Side-chain replacements in a nanobody against a Campylobacterales response regulatory domain

The target was a response regulatory domain-containing protein from Campylobacterales, possibly one domain of a longer chain. The site spanned helices, strands and loops, mixing aromatic and aliphatic side chains with several acidic ones. Nobody measured binding here; all structures and outcomes were computed.

Target sequence: MSTNAKWNVLYIVEDKSLLDSNTPIFDQMFHKVDKVLGTNEALKYIDSNQYDMVISDISVEPLEGIILLKEIKEKKPDQTIFALVTEQDSDKLYLIANLGIHAFELSPSDFDLALEQIANFDPYAQEEE

Starting nanobody (VHH), numbered sequentially rather than by an antibody scheme: QVKLEESGGGLVQAGGSLRLSCAASERTVSRYPMAWFRQAPGAEREFVAVIFRSASLTYYADSVKGRFTISRDNAKVTVYLQMNNLKREDTAVYFCAVILKLWFNPNPKYYDYWGQGTQVTVSS

Predicted starting complex, target first:
């Protein structure tokens, strides 16, 4: 069922096995998904394309992931970004919160629901009068 | 319909402590991040603290970090804010809030459900 497949998404992850295992659910939930492994590749895609949303799984490399997300917001201040975090990331949440980035707690049992909620998020609703 | 009810506010001397509570009417609230905000007279609402479903995932505004502790009791569907070493600048109405989504953002514009607020006044 492709009931929510309307957004073009950049999916960023540092771990290839996570990328491969999560690819099917991303392709199901979103219209077009560019999938990238690592920070340099992500910046090339951001420089060359427009995305409705960026979804970044920083659970493996939190500090490097945060630096990437900061660079994306510097280049594109209005970019909607969701960051997938774990309970181990409490001390780092302030870095992404100050950038206006949405944070999801990464839980295997809630991952499908989290992506469904992201797919239903309207990245442009705050621009209406 | 989710209802949130704060309690525990009052008048306290600088350096003192208060514990705020926020009870939710619906058990489903316990799966989502719950946040505290505050609003001083003439100011915008500002983020204070958040606690995720995992009670060990928390985050605090810089102005309260080390002095305030957020916790939750999922059996009672209640979130708490323990406020220690209170300062005059902590004087505000404190609100609890929830989005009913698994994601968190400190900007108050994303929150659909708010309590009525409880006044905290810190005197010299």
């Amino acid at each position: 069922m492709s009931t929510n497949a309307k957004w073009n998404v950049l999916y960023i992850v540092e771990d290839k096995s996570l990328l491969d295992s999560n690819t099917p659910i991303f392709d199901q939930m979103f219209h077009k998904v560019d999938k990238v492994l690592g920070t340099n590749e992500a910046l090339k895609y951001i420089d060359s394309n427009q995305y409705d949303m960026v979804i970044s799984d920083i659970s493996v490399e939190p500090l490097e992931g945060i630096i990437l997300l900061k660079e994306i917001k510097e280049k594109k201040p209005d970019q909607t970004i969701f960051a997938l975090v774990t309970e181990q990331d409490s001390d780092k949440l302030y870095l992404i919160a100050n950038l206006g980035i949405h944070a999801f707690e990464l839980s295997p049992s809630d991952f499908d629901l989290a992506l469904e909620q992201i797919a239903n998020f309207d990245p442009y609703a705050q621009e209406e009068e | 319909q989710v209802k949130l009810e704060e309690s525990g506010g009052g008048l306290v001397q600088a350096g003192g402590s208060l514990r705020l509570s926020c009870a939710a009417s619906e058990r489903t609230v316990s799966r989502y991040p719950m946040a505290w905000f505050r609003q001083a007279p003439g100011a915008e609402r500002e983020f204070v603290a958040v606690i995720f479903r995992s009670a060990s995932l928390t985050y605090y505004a810089d102005s309260v970090k080390g002095r305030f502790t957020i916790s939750r009791d999922n059996a009672k569907v209640t979130v708490y804010l323990q406020m220690n070493n209170l300062k005059r600048e902590d004087t505000a109405v404190y609100f609890c809030a929830v989005i009913l989504k698994l994601w968190f953002n400190p900007n108050p514009k994303y929150y659909d459900y708010w309590g009525q607020g409880t006044q905290v006044t810190v005197s010299s």

In the starting model, the binder's Arg31 and Arg53 formed salt bridges with target Asp110, and CDR2 hydrogen-bonded to target Glu87, Ser90 and Glu105. CDR3 paired its backbone with target Ala103 and reached an aromatic patch made of target Phe82, His102, Phe104 and Phe121. This design was the first lead.

Making Tyr59Leu/Leu102Thr was predicted to weaken recognition sharply. Binder Tyr59 in CDR2 had rested on target Leu93, Tyr94 and Ala97, and binder Leu102 in CDR3 on target Asp110, Leu113 and Ala114. The mutant could not be placed reliably. Both replacements took away nonpolar surface facing helices, a plausible cost that could not be divided between them.

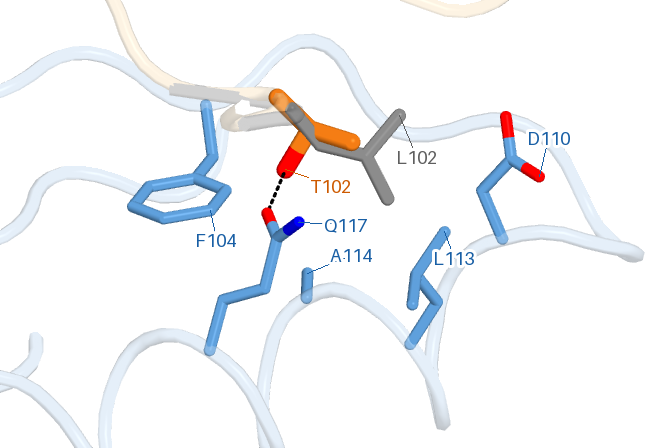
Leu102Thr near target Asp110, Leu113, Ala114 and Gln117, with the old side chain gray, the new one orange and target residues blue. Dashes in these pictures mark polar contacts in a single prediction; the text counts only contacts that most of the models share.

In the predictions, Trp103Tyr/Pro106Ile appeared to boost binding. In CDR3, Tyr103 kept the tryptophan's contacts with target Phe82, Phe104 and Phe121 but gave up His102, while Ile106 touched target Ala97 as proline had. The contacts did not explain the gain, though a smaller ring or a freer backbone may have helped. This mutant became the current lead.

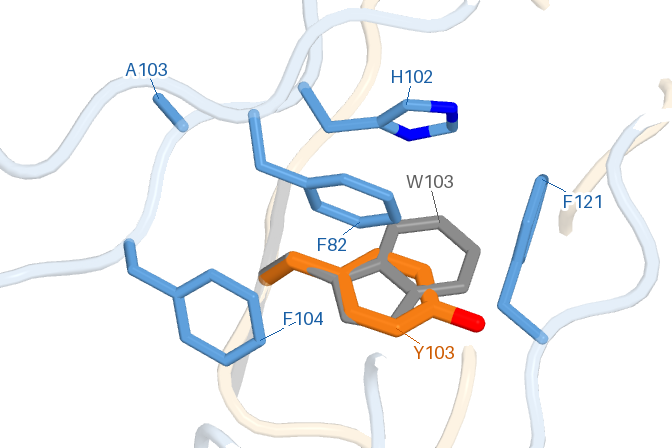
Trp103Tyr among target Phe82, His102, Phe104 and Phe121.

With Tyr103Trp/Ile106Tyr/Asn107Pro, predicted binding fell far below that of the current lead. No dependable complex emerged. Tryptophan had been accommodated at the start, so suspicion fell more on the bulky tyrosine where binder Ile106 had met target Ala97, or on the proline. Binder Asn107 had made no lasting contact, but proline there could have redirected CDR3.

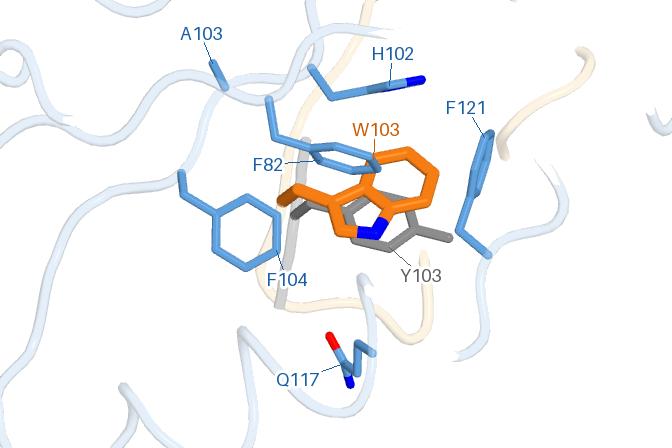
Tyr103Trp with target Phe82, His102, Phe104 and Phe121.

Recognition was expected to deteriorate severely under Ser54Gly/Phe104Leu. Binder Ser54 in CDR2 had hydrogen-bonded to target Glu87 and Glu105, and glycine had no hydroxyl to offer those acids. Binder Phe104 had bonded to target Ala103 through its backbone, which leucine could in principle also do. The mutant's placement was too uncertain to show what gave way.

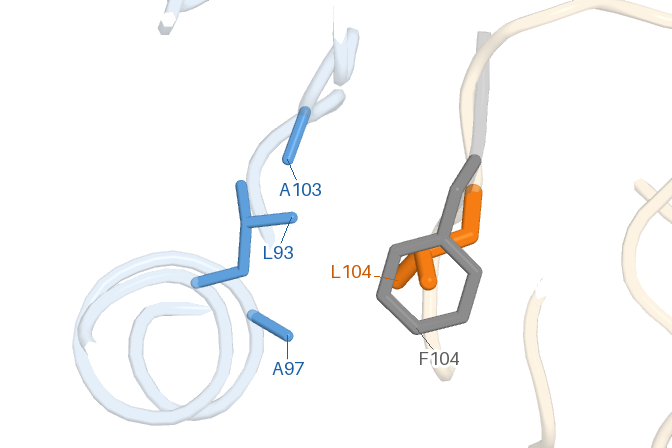
Binder Phe104Leu beside target Leu93, Ala97 and Ala103.

As modelled, Leu102Tyr/Phe104Gly appeared to compromise binding badly. Binder Tyr102 retained target Asp110, Ala114 and Gln117 but lost the leucine's contacts with target Phe104 and Leu113, suggesting that the ring fitted this nonpolar spot poorly. Binder Gly104 kept the backbone bond to target Ala103, though glycine may have loosened the loop. Binder Ile106 picked up target Asn98, while CDR2 shed contacts with target Glu87, Leu93 and Tyr94.

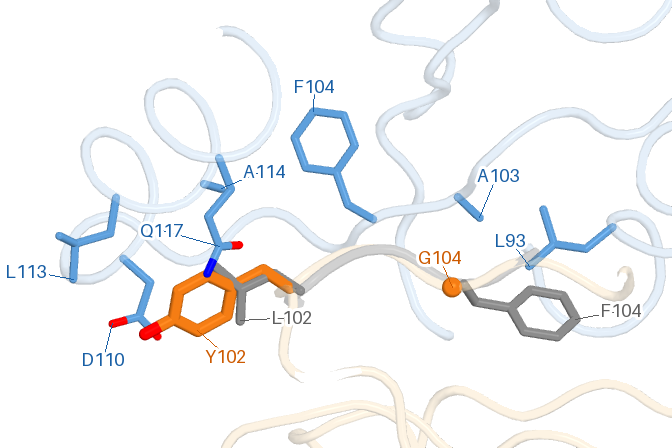
Leu102Tyr/Phe104Gly with target Ala103, Phe104, Leu113 and Gln117.

Carrying Leu57Arg/Leu102Tyr, the nanobody ranked far beneath the current lead in predicted binding. Binder Leu57 in CDR2 had lain against target Glu87, Ser90 and Glu105. Arginine looked complementary to those acids, yet no convincing binding mode was found. Because the suspect tyrosine at binder position 102 came along, arginine was never judged on its own.

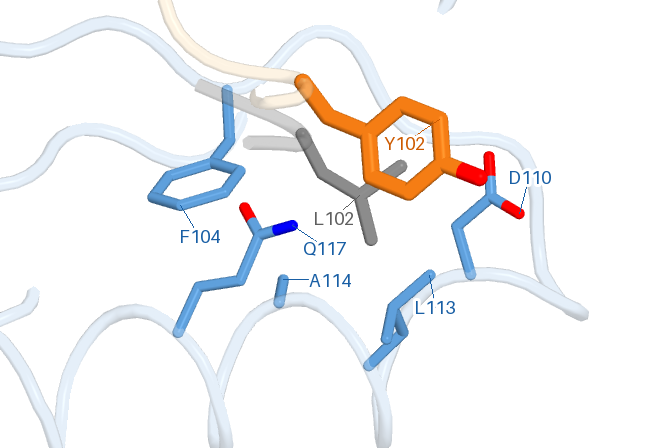
Leu102Tyr near target Phe104, Asp110, Leu113, Ala114 and Gln117.

Introducing Tyr103Asp/Tyr110Leu was predicted to impair recognition greatly. Binder Asp103 hydrogen-bonded to target His102 and still touched target Phe104, but lost Phe82 and Phe121. Further along CDR3, Tyr110 had covered target His102 and Phe121, whereas leucine only grazed His102 and Gln126. The new hydrogen bond apparently could not repay the loss of both rings and the arrival of a charge beside an aromatic patch.

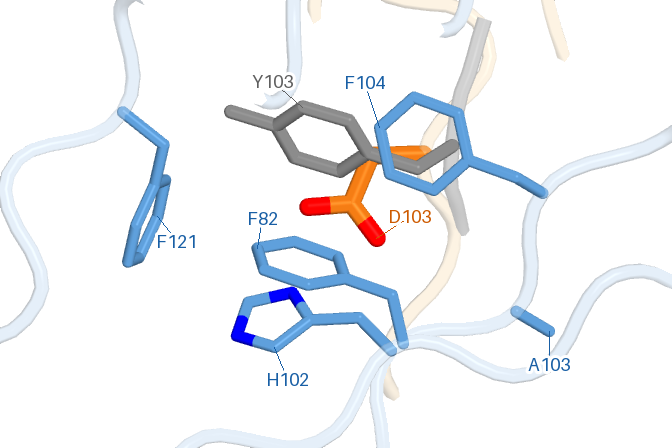
Tyr103Asp facing target Phe82, His102, Phe104 and Phe121.

By computation, Phe52Gln/Tyr103Ile/Tyr110Leu seemed to damage binding heavily. Binder Phe52 in CDR2 had contacted target Leu93, Ala103 and Glu105, and the two tyrosines had shared the aromatic patch around target Phe121. The mutant had no trustworthy orientation. Losing so much flat packing surface was the likely cause, although no single ring could be blamed.

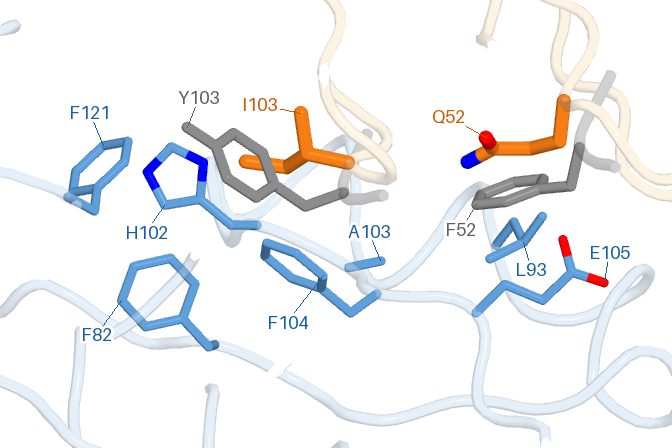
Phe52Gln/Tyr103Ile with target Phe82, Leu93, Phe104, Glu105 and Phe121.

With Leu102Phe/Asn105Phe, the nanobody was modelled as a much poorer binder than the current lead. Binder Asn105 in CDR3 had hydrogen-bonded to target His102 and the backbone of target Gly100, which a phenyl side chain could not do. The other ring may have been awkward where binder Leu102 had met target Leu113 and Ala114. No reliable complex was available to check either idea.

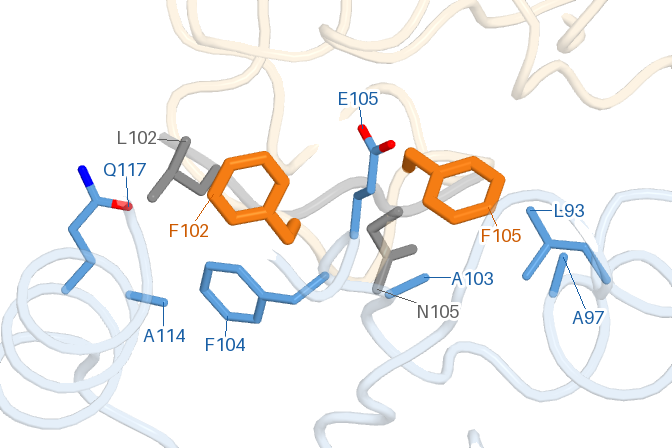
Leu102Phe/Asn105Phe laid onto the earlier design's pose, with target Ala97, Ala103, Phe104, Ala114 and Gln117.

Recognition was expected to decline with Lys101Tyr/Phe104Met, though less steeply. In CDR3, Tyr101 touched target Gln117 as lysine had, and binder Met104 kept the backbone bond to target Ala103 while adding packing against it. Neighbouring binder Leu102, however, lost its packing against target Gln117. That disturbance may have outweighed the added contact.

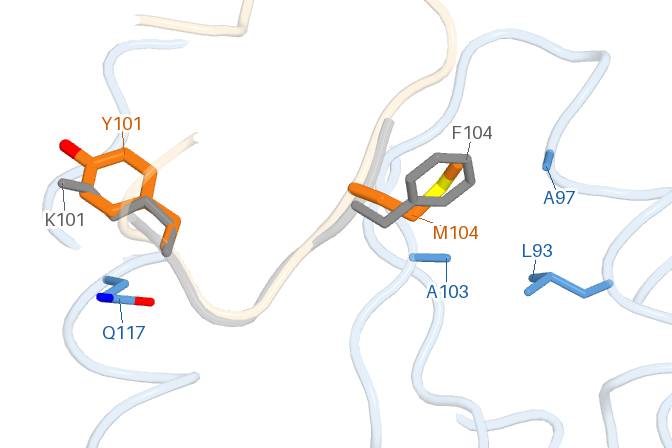
Lys101Tyr/Phe104Met near target Leu93, Ala97, Ala103 and Gln117.

In the model, Tyr32Arg/Ser54Asn/Leu100Gly appeared to undermine binding severely. Binder Tyr32 in CDR1 and Leu100 in CDR3 had only brushed target Gln117, and none of the new residues held a stable contact. The serine's bonds to target Glu87 and Glu105 vanished, and binder Phe52 and Leu57 also left Glu105. CDR3 gained contacts with target Ala97 and Ile101, but the retreat of CDR2 probably mattered more.

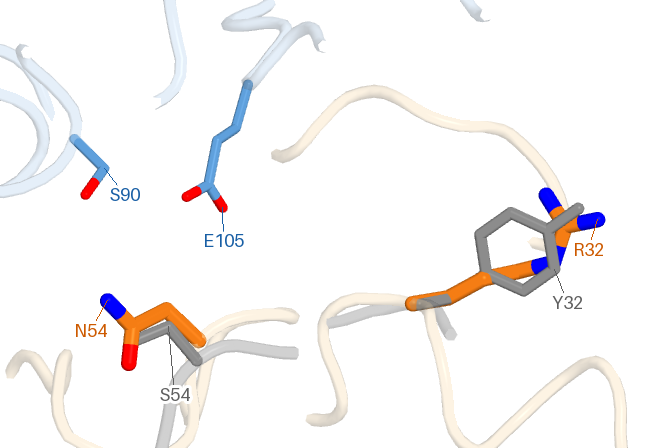
Tyr32Arg/Ser54Asn with target Ser90 and Glu105, the old binder laid onto the new pose.

With Ala55Gly/Tyr59Ile/Leu100Gly, the nanobody ranked above the current lead in predicted binding. Binder Ile59 kept target Leu93 and Tyr94 but dropped Ala97, and neither glycine engaged the target steadily. Binder Phe52 left target Leu93, and binder Ser54 and Ser56 lost hydrogen bonds to target Glu87 and Ser90, respectively. Those changes did not explain the improvement; perhaps the glycines eased loop strain, or isoleucine's shape suited the helix. All three replacements were carried forward into the new lead.

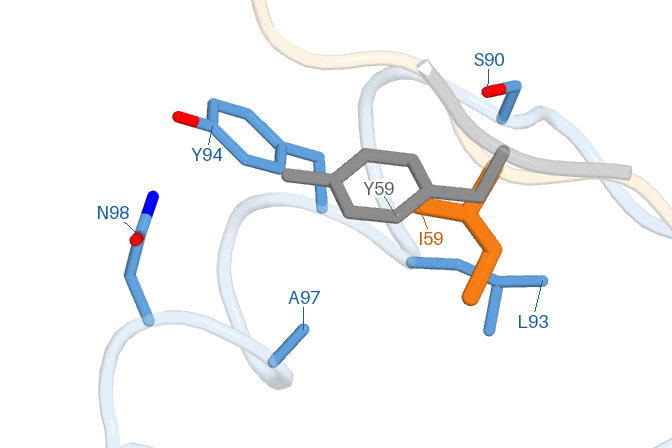
Tyr59Ile beside target Leu93, Tyr94 and Ala97.

Adding Asn105Gln/Ile106Tyr was predicted to make recognition much worse. Binder Gln105 still bonded to the backbone of target Gly100 but lost the hydrogen bond to target His102. Binder Tyr106 reached target Asn98 as well as the isoleucine's partners, Tyr94 and Ala97. Meanwhile binder Ser54 lost its bonds to target Glu105, and binder Phe52 left target Ala103, suggesting that the larger side chains had shifted the nanobody.

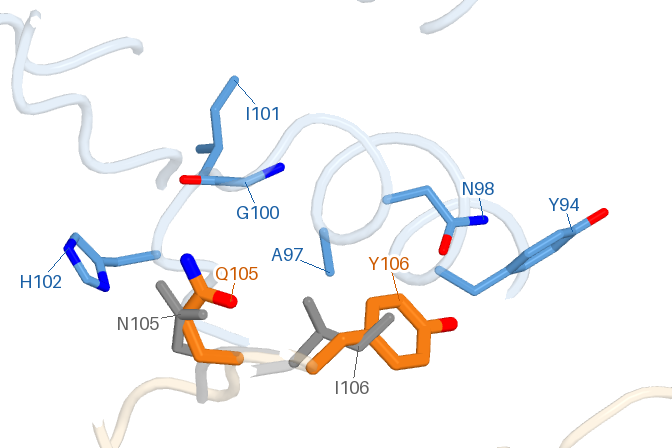
Asn105Gln/Ile106Tyr with target Tyr94, Ala97, Asn98, Gly100 and His102.

According to the predictions, Ile59Tyr/Tyr103Trp/Ile106Pro appeared to reduce binding. These were returns to the starting residues. Binder Tyr59 regained target Ala97, binder Trp103 added target His102, Phe104 and Ile118, and binder Ser56 bonded to target Glu87, while binder Pro106 lacked the isoleucine's contact with target Tyr94. That loss or proline's rigidity may have mattered, but broader contact alone was a poor guide.

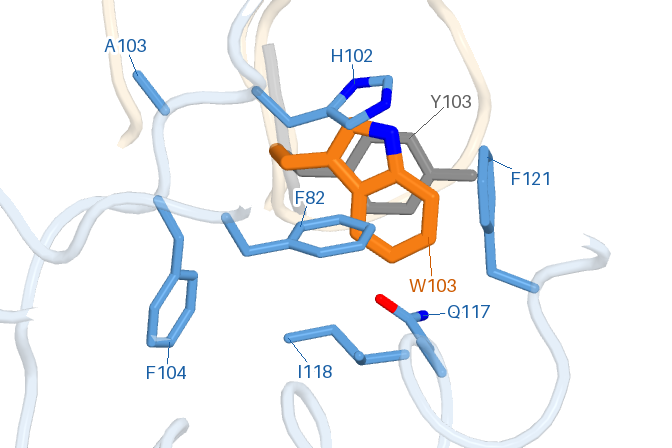
Tyr103Trp among target Phe82, His102, Phe104, Ile118 and Phe121.

With Phe52His/Tyr103Val, computed binding stood far below that of the current lead. Binder Phe52 had leaned on target Ala103 and Glu105, and binder Tyr103 on target Phe82, Gln117 and Phe121. The mutant's position remained unresolved. Valine was probably too short to span that patch, and the more polar histidine may have added to the cost.

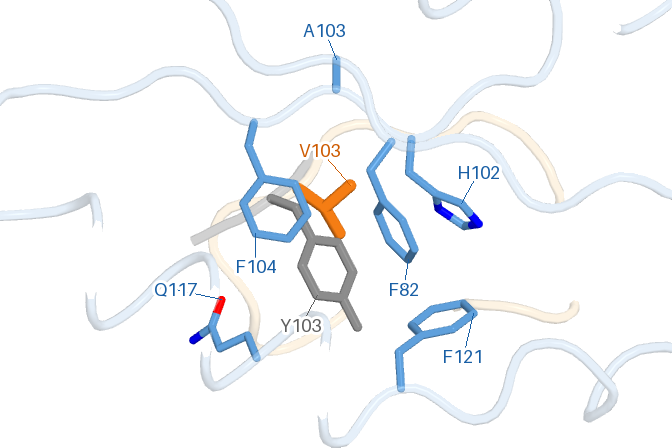
Tyr103Val facing target Phe82, Phe104, Gln117 and Phe121.

Recognition was predicted to suffer greatly from Phe104Leu/Tyr110Gly. Binder Phe104 had touched target Ala97 besides pairing with Ala103, and binder Tyr110 had lain on target His102 and Phe121. No credible complex was obtained. Glycine removed that tyrosine's packing surface outright, and leucine may have been a poor stand-in for the other ring.

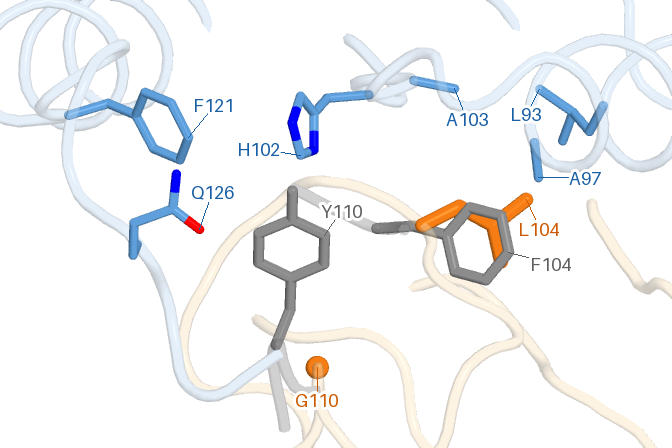
Phe104Leu/Tyr110Gly with target Ala97, His102, Ala103 and Phe121.

The best design overall was Ala55Gly/Tyr59Ile/Leu100Gly/Trp103Tyr/Pro106Ile, with a confidently modelled interface and predicted binding far better than the start.

Its sequence: QVKLEESGGGLVQAGGSLRLSCAASERTVSRYPMAWFRQAPGAEREFVAVIFRSGSLTIYADSVKGRFTISRDNAKVTVYLQMNNLKREDTAVYFCAVIGKLYFNINPKYYDYWGQGTQVTVSS

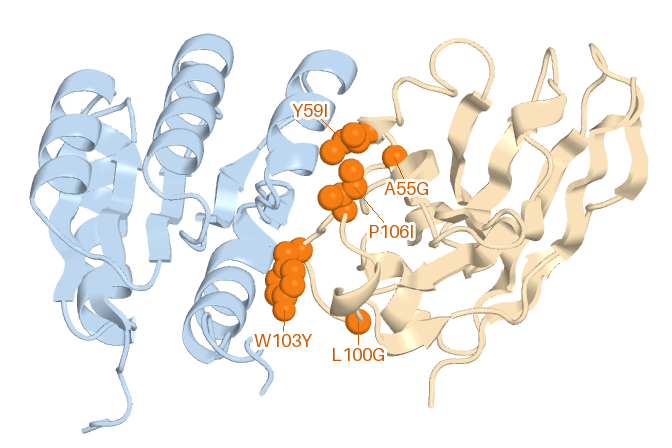
The whole final complex, target pale blue and binder pale orange, with side chains that differ from the start as orange spheres.

For this target, the predictions favored a CDR3 with leucine at 102 against target Leu113 and Ala114, rings at 103 and 110 on the aromatic patch, phenylalanine at 104 with its backbone paired to target Ala103, and a short amide at 105 bridging target Gly100 and His102. Tyrosine at binder 103 and isoleucine at 59 and 106, the latter two against target Tyr94, were preferred as a set. In CDR2, the best design retained Phe52, Ser54 and Leu57 around target Glu105, plus the salt bridge from Arg53 to target Asp110.

The predictions disfavored mutants with rings or threonine at binder 102, nonaromatic residues at 103, 104 or 110, larger side chains at 105, tyrosine at 106, or replacements of Phe52 or Ser54. Glycine was accommodated at binder 55 and 100, which had little contact to lose. Since every mutant combined replacements, each single-position preference remained an inference, but the models generally favored preserving the nonpolar fit of CDR3 together with the hold of CDR2 on target Glu105.